# Side-chain preferences at a nanobody interface with an Mrr domain protein

## The starting design

The starting design is a 112-residue nanobody (VHH) modelled against a largely helical face of its target, a restriction endonuclease type IV Mrr domain-containing protein. The target sequence may represent a single domain of that protein.

Target sequence: MDWKEFENLIAKIFELNDFKVEKKVIFKDGKRHEIDLVATRFDKIFCVDCKYWGMGRYKKTSLKKAAEKQVERCLKLKEVRKLKQPVYSVIVTLHEEDLIFYGKTVFVPLSKLNSFLNEFEMYEVEPV

Starting nanobody: EVQLVESGGGLVQAGGSLRLSCVASGITLGSDMLAWYRQPPGNERDWVATIIDDLTIYADSVKGRFTVSRDNAKNTLYLQMNSLEPEDTATYYCWDFNKGIWGQGTLVTVSS

A model of the two together, with the target as the first chain:
């Protein structure tokens, strides 16, 4: 499986949960930003980064940087599009076994993405 | 050692059915993300279907005709292929997302 197939599979899971999915969202606020997927439903929006390359030997500092960068992307998208729904920062991973919570970002393994979306309200995730 | 072995391919007439099997060793099917891919002659490998726990997801070209299932007692993943068309002719492969391994493949030929 290549990264394009990984991203498409994530998009299909969001679509099965009644989200409309935009791929490769590019926008500017003076500098260029790119978000892998933006999933929109009437009640919430997810900004999604797709980490196809394994998280295997990642140090805690690498997780922190990735989480903070995704929050920044989400905030900029929210500002540029004047979004009114709550916006959530998510990173979907291929090889991890468990959810990882760091600040306002949730790292969600692909294997648990569908259950995460179905049980979302139980996790009390903070919007950006 | 993790190993995937596909079987059940063969020659079938258009409109017919086949059931492919993928036998896994060294892994438990219920704990892995598995997929079916196919490679038509002279073409690139295409995604067909994915199974993640209880979730099954299909490529648009096979939705409604193909069904993925598993038998945990036999540690086997199945692909039921119905209403076969000549464009379904390909070598079919198992893929394990966690181990990054392919099976050897099983050839399906659909004749007009």
């Amino acid at each position: 499986m290549d990264w394009k197939e990984f991203e498409n599979l994530i998009a299909k899971i969001f679509e099965l949960n009644d989200f409309k999915v935009e791929k490769k969202v590019i926008f500017k606020d003076g500098k260029r930003h790119e978000i892998d997927l933006v999933a929109t439903r009437f009640d919430k929006i997810f900004c999604v980064d797709c980490k196809y390359w394994g998280m295997g030997r990642y140090k805690k500092t690498s997780l922190k940087k990735a989480a903070e960068k995704q929050v920044e992307r989400c905030l900029k998208l929210k500002e540029v599009r004047k979004l009114k729904q709550p916006v959530y920062s998510v990173i979907v991973t291929l090889h991890e076994e468990d959810l990882i919570f760091y600040g306002k970002t949730v790292f969600v393994p692909l294997s648990k993405l569908n259950s995460f979306l179905n049980e979302f309200e139980m996790y009390e995730v903070e919007p950006v | 050692e993790v190993q995937l072995v596909e079987s059940g391919g063969g020659l079938v007439q258009a409109g017919g059915s086949l059931r492919l099997s993928c036998v896994a060793s060294g892994i438990t099917l219920g704990s892995d993300m598995l997929a079916w891919y196919r490679q038509p002659p002279g073409n690139e490998r295409d995604w067909v279907a994915t199974i993640i726990d209880d979730l099954t997801i299909y490529a648009d070209s096979v939705k409604g005709r193909f069904t993925v299932s598993r038998d945990n007692a036999k540690n086997t993943l199945y692909l039921q292929m119905n209403s076969l068309e000549p464009e379904d002719t390909a070598t079919y492969y198992c893929w394990d997302f966690n181990k990054g391994i392919w099976g050897q493949g099983t050839l399906v030929t659909v004749s007009s």

Residues are numbered sequentially along each chain, without an antibody numbering scheme. All structures and effects on binding described here come from prediction, and none has been measured in the laboratory.

The nanobody uses its complementarity-determining regions (CDRs) together with its framework. Met33 in CDR1 and Ile52 in CDR2 rest against target Leu110 and Ser111. Elsewhere in CDR2, Thr50 meets target Leu9, Leu55 meets target Ile13 and Asn114, and Ile57 lies along target Leu9, Lys12 and Ile13. In the framework, Tyr37 hydrogen-bonds to target Glu5, while Trp47 lies against target Lys12 and Asp60 forms a salt bridge with the same lysine. Phe97 in CDR3 reaches target Met1.

Each design is built from, and compared with, the best design so far, called the reference. Substitutions always refer to the nanobody.

## CDR1 and CDR3

The first design combines S31N and M33I in CDR1 and is predicted to be beneficial. Position 31 has no persistent contact as either serine or asparagine. Ile33 keeps the contact that methionine makes with target Leu110 but gives up target Ser111. Nearby, Ile52 gains target Leu9, Trp95 gains target Asp2, and Phe97 exchanges target Met1 for Glu5. The shorter, more rigid isoleucine may let its neighbours settle more favorably, although the effects of the two substitutions cannot be separated. Both are carried into the new reference.

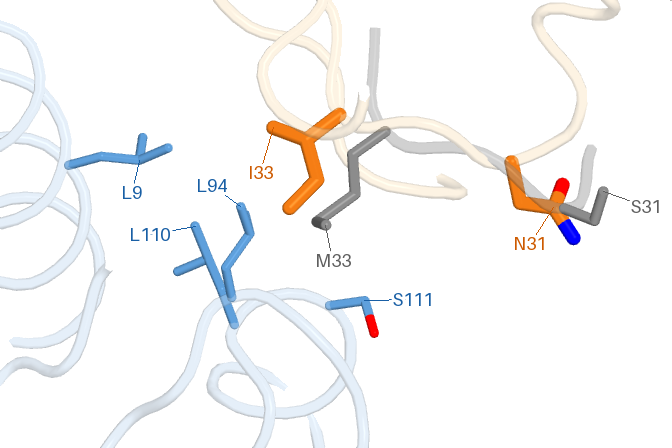
M33I and S31N near target Leu9, Leu94, Leu110 and Ser111, with old side chains in gray, new ones in orange and target residues in blue. Only one of the repeated predictions is pictured each time, with dashes for its possible hydrogen bonds; a bond that most other predictions lack is treated as absent in the text.

N98I, in CDR3, is predicted to be neutral. Asn98 rests against target His95, whereas isoleucine only grazes target Leu94 and His95, and the nanobody's Trp95 shifts from target Asp2 to Met1. The added hydrophobic surface apparently finds little to bury itself against. The reference is unchanged.

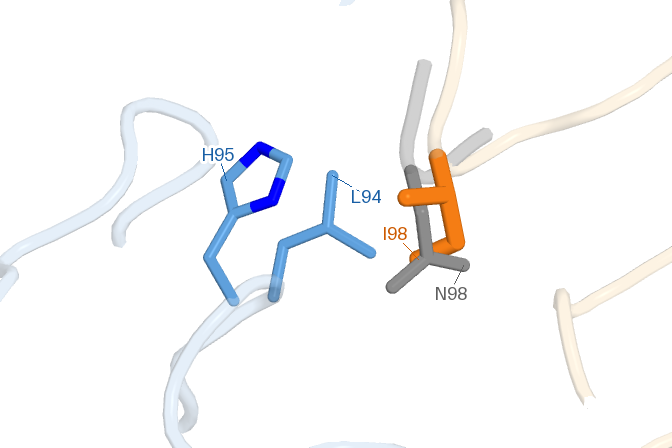
N98I beside target Leu94 and His95.

With I33Q in CDR1, the design comes out far behind in the prediction and is set aside. Ile33 contacts target Leu110 in the reference, but the variant cannot be placed reliably on the target, so its contacts are unknown. A plausible explanation is that the glutamine amide would shed water beside a leucine side chain that offers no hydrogen bond in return.

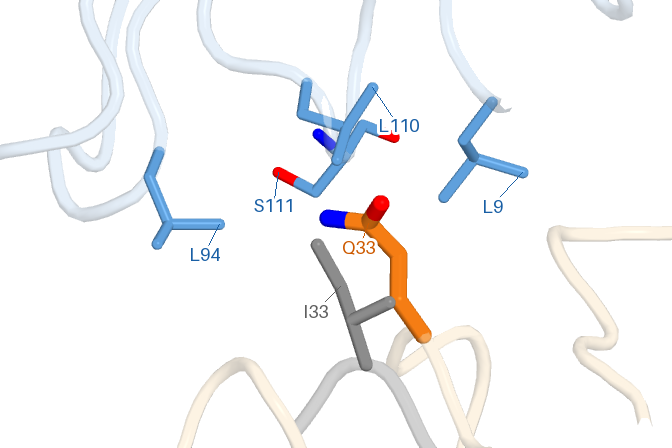
I33Q with target Leu9, Leu94, Leu110 and Ser111.

When F97W and G100S are introduced together in CDR3, predicted affinity increases. Phe97 contacts target Glu5 and Leu9 and makes a backbone hydrogen bond to target Tyr52. Trp97 instead spreads across target Met1, Glu5, Phe6, Tyr52 and Leu94. Ser100 brushes target Tyr52, Gly54 and Met55, where glycine has no lasting contact. In addition, Ile33 gains target Ser111, Tyr37 gains target Met1, and Trp95 moves from target Asp2 to Met1.

The larger indole ring seems well suited to spanning the target's N-terminal helix and the adjoining loops, but a contribution from Ser100 cannot be excluded. Both substitutions enter the reference.

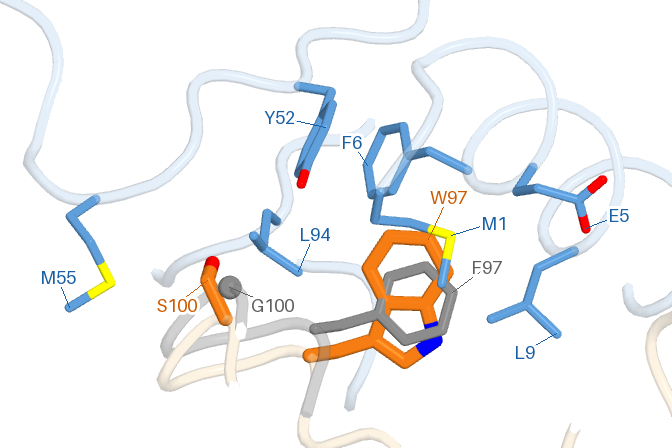
F97W and G100S among target Met1, Glu5, Phe6, Leu9, Tyr52, Met55 and Leu94.

## The target's helices and N-terminus

Pairing I33S in CDR1 with I57Q in CDR2 is predicted to be strongly deleterious. In the reference, Ile33 covers target Leu110 and Ser111, and Ile57 covers target Lys12, Ile13 and Leu16. No dependable arrangement emerges for the variant. Both substitutions put polar groups in place of hydrocarbon and probably weaken packing against the helices, though their shares of the loss are unknown. Neither is retained.

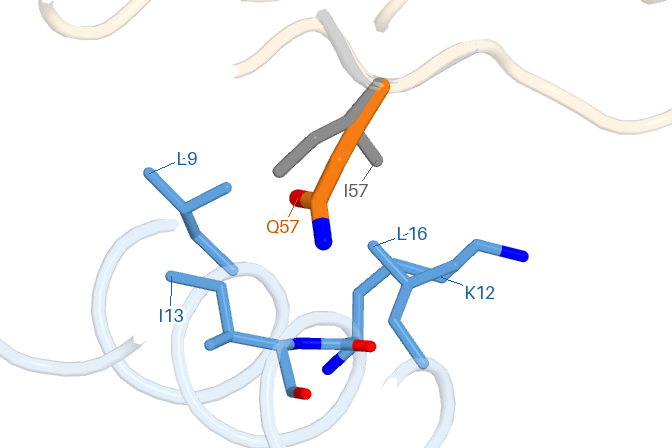
I57Q near target Leu9, Lys12, Ile13 and Leu16, with the variant superimposed on the reference pose.

The design carrying I52Y and Y58H in CDR2 is far inferior by the score and is not kept. Ile52 contacts target Ser111, while the tyrosine also reaches target Ile13 and Asn114 and hydrogen-bonds to the backbone of the latter. Position 58 has no stable contact before or after. Meanwhile, Leu55 loses target Asn114 and Trp97 loses target Tyr52. The bulky ring may make its new contacts by displacing established ones, although His58 could also disturb the nanobody itself. An added hydrogen bond is evidently no guarantee of a better design.

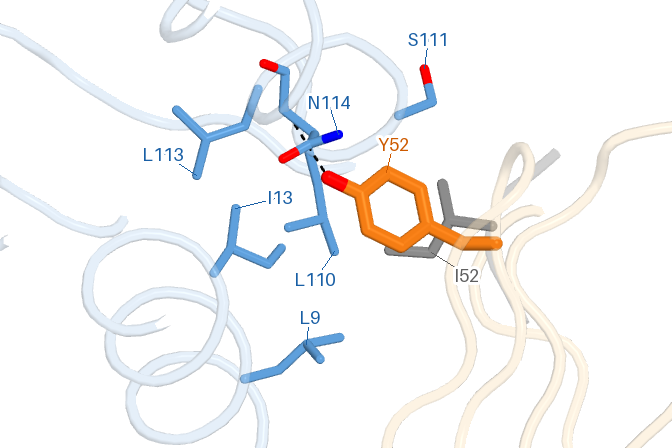
I52Y with target Leu9, Ile13, Leu110, Ser111, Leu113 and Asn114.

Predicted affinity decreases sharply with I33Y in CDR1 and W95M in CDR3, and the reference stands. The original residues lie against target Leu110 and Ser111 and against target Met1, respectively, but the variant's position is too uncertain to assign new contacts. Tyrosine may crowd the space that isoleucine occupies, while methionine lacks the broad, flat surface of tryptophan. Either or both could be responsible.

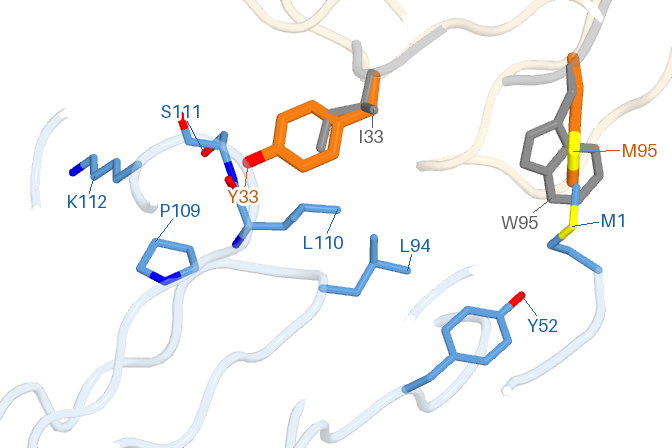
I33Y and W95M overlaid on the reference pose, near target Met1, Tyr52, Leu94, Leu110 and Ser111.

D32L, in CDR1, is predicted to be highly deleterious and is discarded. Neither aspartate nor leucine makes a sustained contact with the target, so the contacts do not explain the result. One possibility is that Asp32 helps shape the loop that presents Ile33.

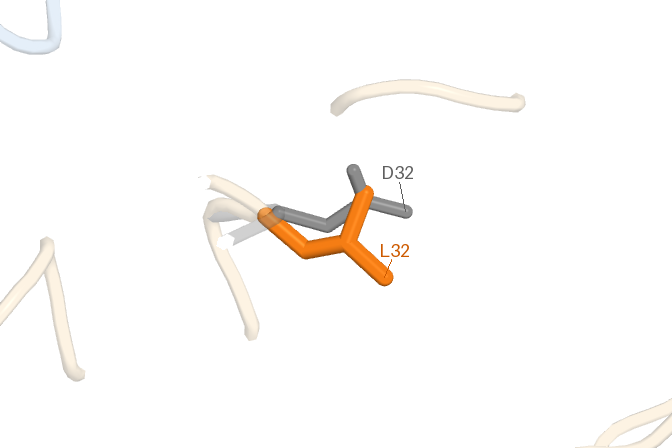
D32L, with no target residue close enough to be drawn.

Combining I57V in CDR2 with W97F in CDR3 leaves the design far behind in the prediction. Val57 keeps target Lys12 and Leu16 but trades target Ile13 for Leu9. Phe97 keeps target Met1 and Leu94 and picks up Leu9, while losing target Glu5, Phe6 and Tyr52. Elsewhere, Ile52 gains target Leu110 and Leu55 gains target Ile13, but framework Trp102 loses target Met1. Because Ser100 is still present, the result is consistent with an important role for the indole at position 97, although the shorter side chain at 57 may also be costly. The reference keeps Ile57 and Trp97.

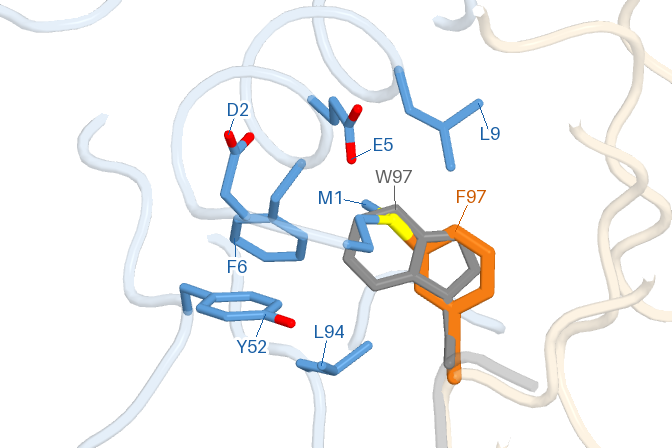
W97F among target Met1, Glu5, Phe6, Leu9, Tyr52 and Leu94.

With L55I and I57F, both in CDR2, the design is markedly inferior by the score and is dropped. Leu55 normally meets target Asn114, and Ile57 meets target Lys12, Ile13 and Leu16, but the variant yields no trustworthy complex. Since both replacements are hydrophobic, shape is the likelier difficulty: isoleucine branches closer to the backbone than leucine, and a phenyl ring may be too large to lie along this helix.

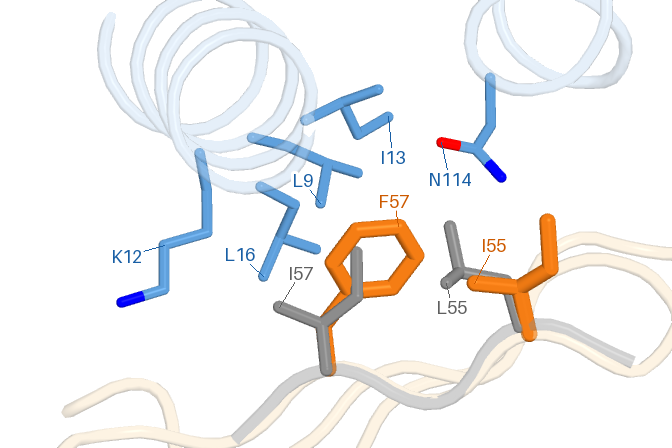
L55I and I57F placed on the reference pose, beside target Leu9, Lys12, Ile13, Leu16 and Asn114.

I33L in CDR1 and I52L in CDR2 together cause a large decrease in predicted affinity. Both isoleucines contact target Ser111, and Ile33 also contacts target Leu110, whereas the leucine variant has no well-defined placement. Leucine and isoleucine are isomers, which suggests that at least one of these positions depends on where the side chain branches. Both isoleucines stay.

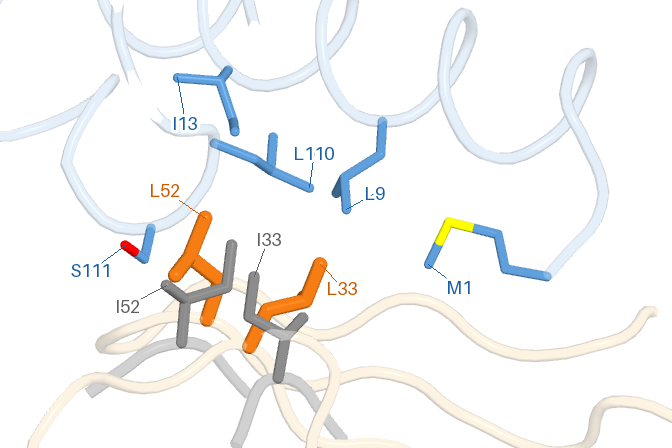
I33L and I52L with target Met1, Leu9, Ile13, Leu110 and Ser111.

On its own, W95L in CDR3 is predicted to be strongly deleterious. Trp95 lies against target Met1, which leucine scarcely reaches. Tyr37 and Trp102 also lose target Met1, and Trp97 loses target Tyr52, although Leu55 gains target Leu16. These wider losses suggest that Trp95 supports a cluster of aromatic side chains around the target's N-terminus. The tryptophan is retained.

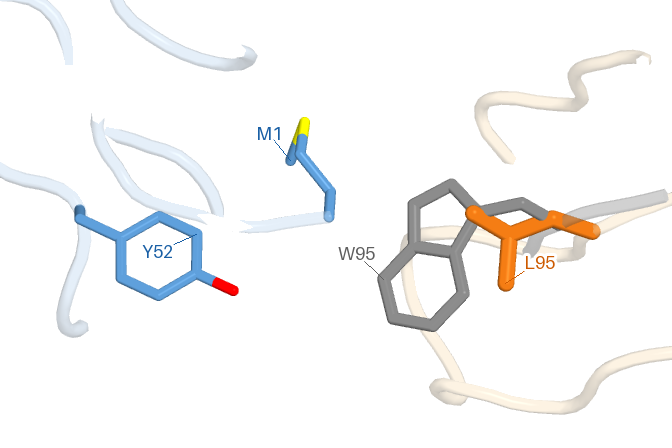
W95L near target Met1 and Tyr52.

## Around target Ser111 and His95

D53S, in CDR2, comes out level with the reference in the prediction and is not adopted. Aspartate and serine each make only glancing contact with target Ser111, and the neighbouring Ile52 gains target Leu110. Exchanging the negative charge for a small hydroxyl group thus appears to achieve little.

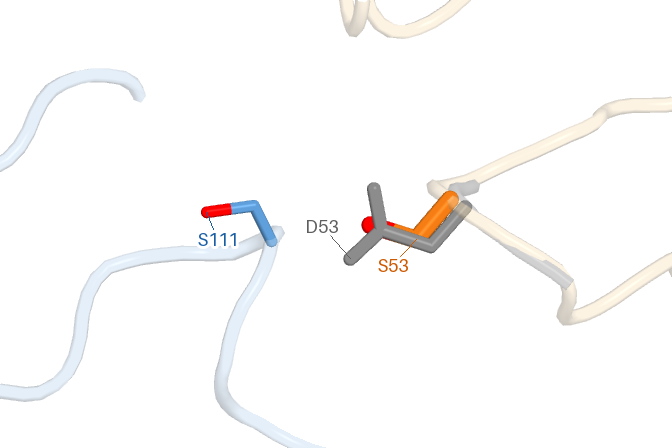
D53S beside target Ser111.

Predicted affinity is essentially unchanged by N98V in CDR3. Asn98 in this reference only skims target Met55 and His95, and valine skims His95 alone. The position seems too peripheral for a branched hydrophobic side chain to contribute, and asparagine remains.

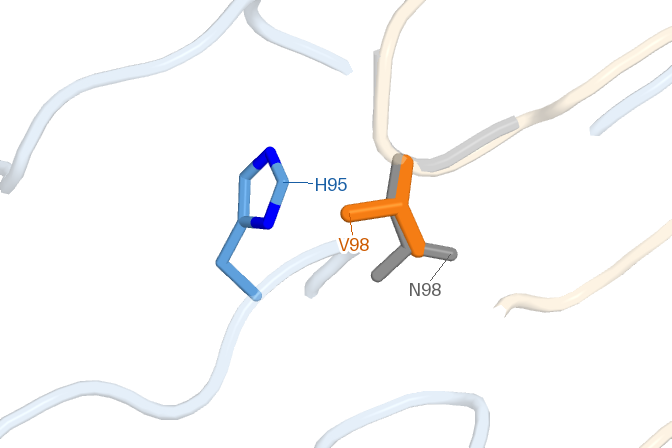
N98V beside target His95.

D53N, in CDR2, is predicted to be beneficial. Where aspartate hardly meets target Ser111, asparagine forms a hydrogen bond to that residue's backbone. The two side chains are similar in size, but the amide can donate a hydrogen bond and the charged carboxylate cannot. Serine also removes the charge yet brings no gain, perhaps because it is too short to make the bond. The benefit is therefore most plausibly due to a donor with suitable reach. Asn53 joins the reference.

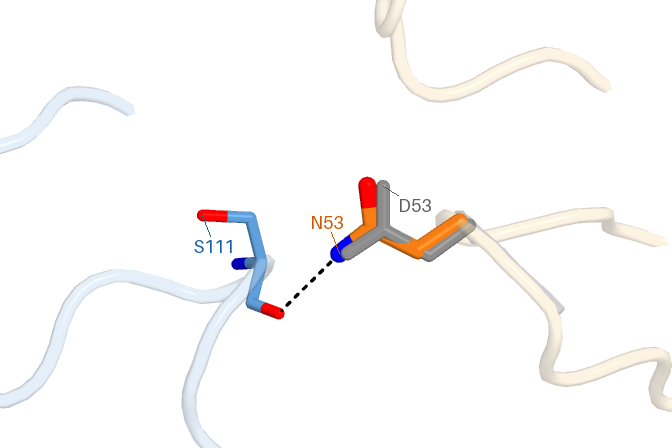
D53N beside target Ser111.

The CDR3 substitution N98S is comparable to this new reference by the score and is not carried forward. Serine, like asparagine, lies at the limit of contact with target His95, so shortening the side chain probably removes nothing of importance.

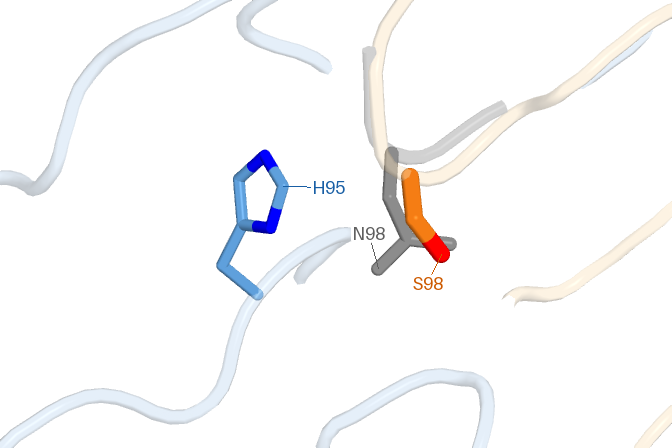
N98S next to target His95.

N98H, at the same position, is predicted to be neutral. The faint contact moves from target His95 to target Leu94, but the imidazole ring does not appear to find a substantial partner. The reference again keeps Asn98.

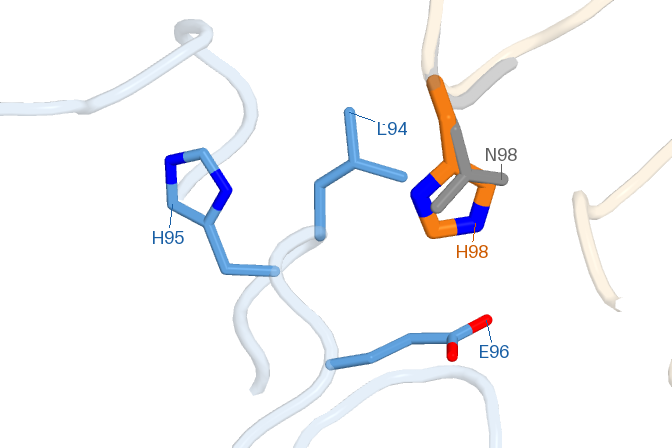
N98H with target Leu94, His95 and Glu96.

## The helical face and its rim

A design combining I33S in CDR1 with I57F in CDR2 falls far behind in the prediction and is rejected. Its placement is uncertain, leaving nothing to compare with the contacts of Ile33 on target Leu110 and Ser111, or of Ile57 on target Lys12, Ile13 and Leu16. Serine may leave a gap at one site while phenylalanine crowds the other. Each substitution also occurs in an earlier unfavorable pair, but neither is examined alone.

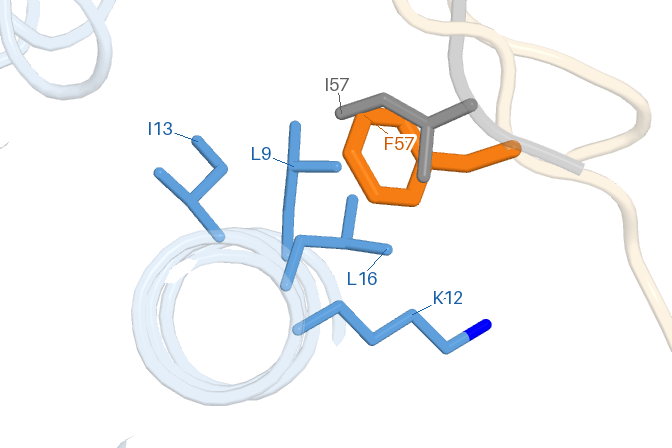
I57F near target Leu9, Lys12, Ile13 and Leu16.

With I57L in CDR2 and N98T in CDR3, predicted affinity stays about the same. Ile57 sits against target Lys12, Ile13 and Leu16, whereas leucine touches these residues and target Leu9 only lightly. Thr98 remains as marginal to target His95 as asparagine is. Position 57 thus seems to tolerate an aliphatic side chain of equal size despite the looser contact, at least alongside Thr98. The reference is unchanged.

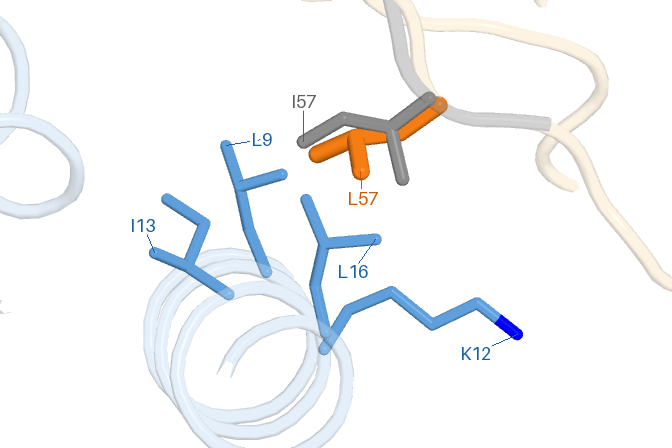
I57L near target Leu9, Lys12, Ile13 and Leu16.

## The interface as a whole

The best design overall carries S31N, M33I, D53N, F97W and G100S. It is far superior to the starting design by the score, and its interface is predicted with confidence.

Final nanobody: EVQLVESGGGLVQAGGSLRLSCVASGITLGNDILAWYRQPPGNERDWVATIINDLTIYADSVKGRFTVSRDNAKNTLYLQMNSLEPEDTATYYCWDWNKSIWGQGTLVTVSS

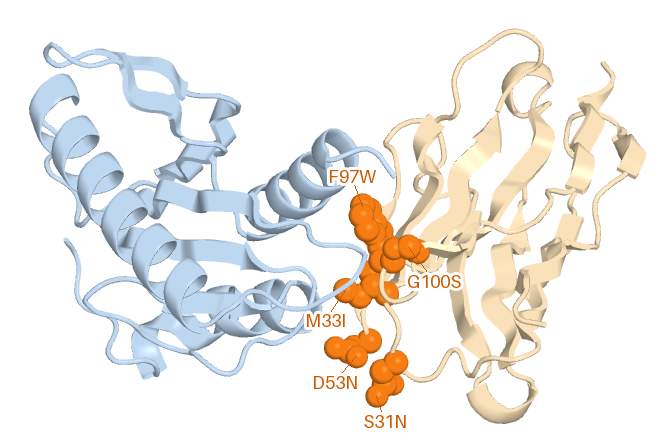
The final complex, with the target in pale blue, the nanobody in pale orange and the side chains that differ from the start as orange spheres.

Against the target's helices, the predictions favor medium-sized aliphatic side chains: Ile33 and Ile52 on target Leu110 and Ser111, Leu55 on target Asn114, and Ile57, or possibly leucine, along target Lys12, Ile13 and Leu16. Thr50 adds a contact with target Leu9. Around the target's N-terminus they favor large aromatic rings. Tyr37, Trp95 and Trp102 gather at target Met1, and Trp97 extends from there across target Glu5, Phe6, Leu9, Tyr52 and Leu94.

The favored polar residues at the interface have specific partners, most clearly Asn53 with the backbone of target Ser111. The hydrogen bond from Tyr37 to target Glu5 and the contacts of Trp47 and Asp60 with target Lys12 are also present in the final model, although no substitution tests them. Position 98 accepts every residue tried and gains from none.

The predictions argue against glutamine at 33, leucine at 95 and leucine at 32, even though position 32 makes no stable contact with the target. With less certainty, because the evidence comes from paired substitutions, they also discourage serine or tyrosine at 33, aromatic rings at 52 or 57, a polar or shorter residue at 57, altered branching at 33, 52 or 55, and a smaller ring at 97.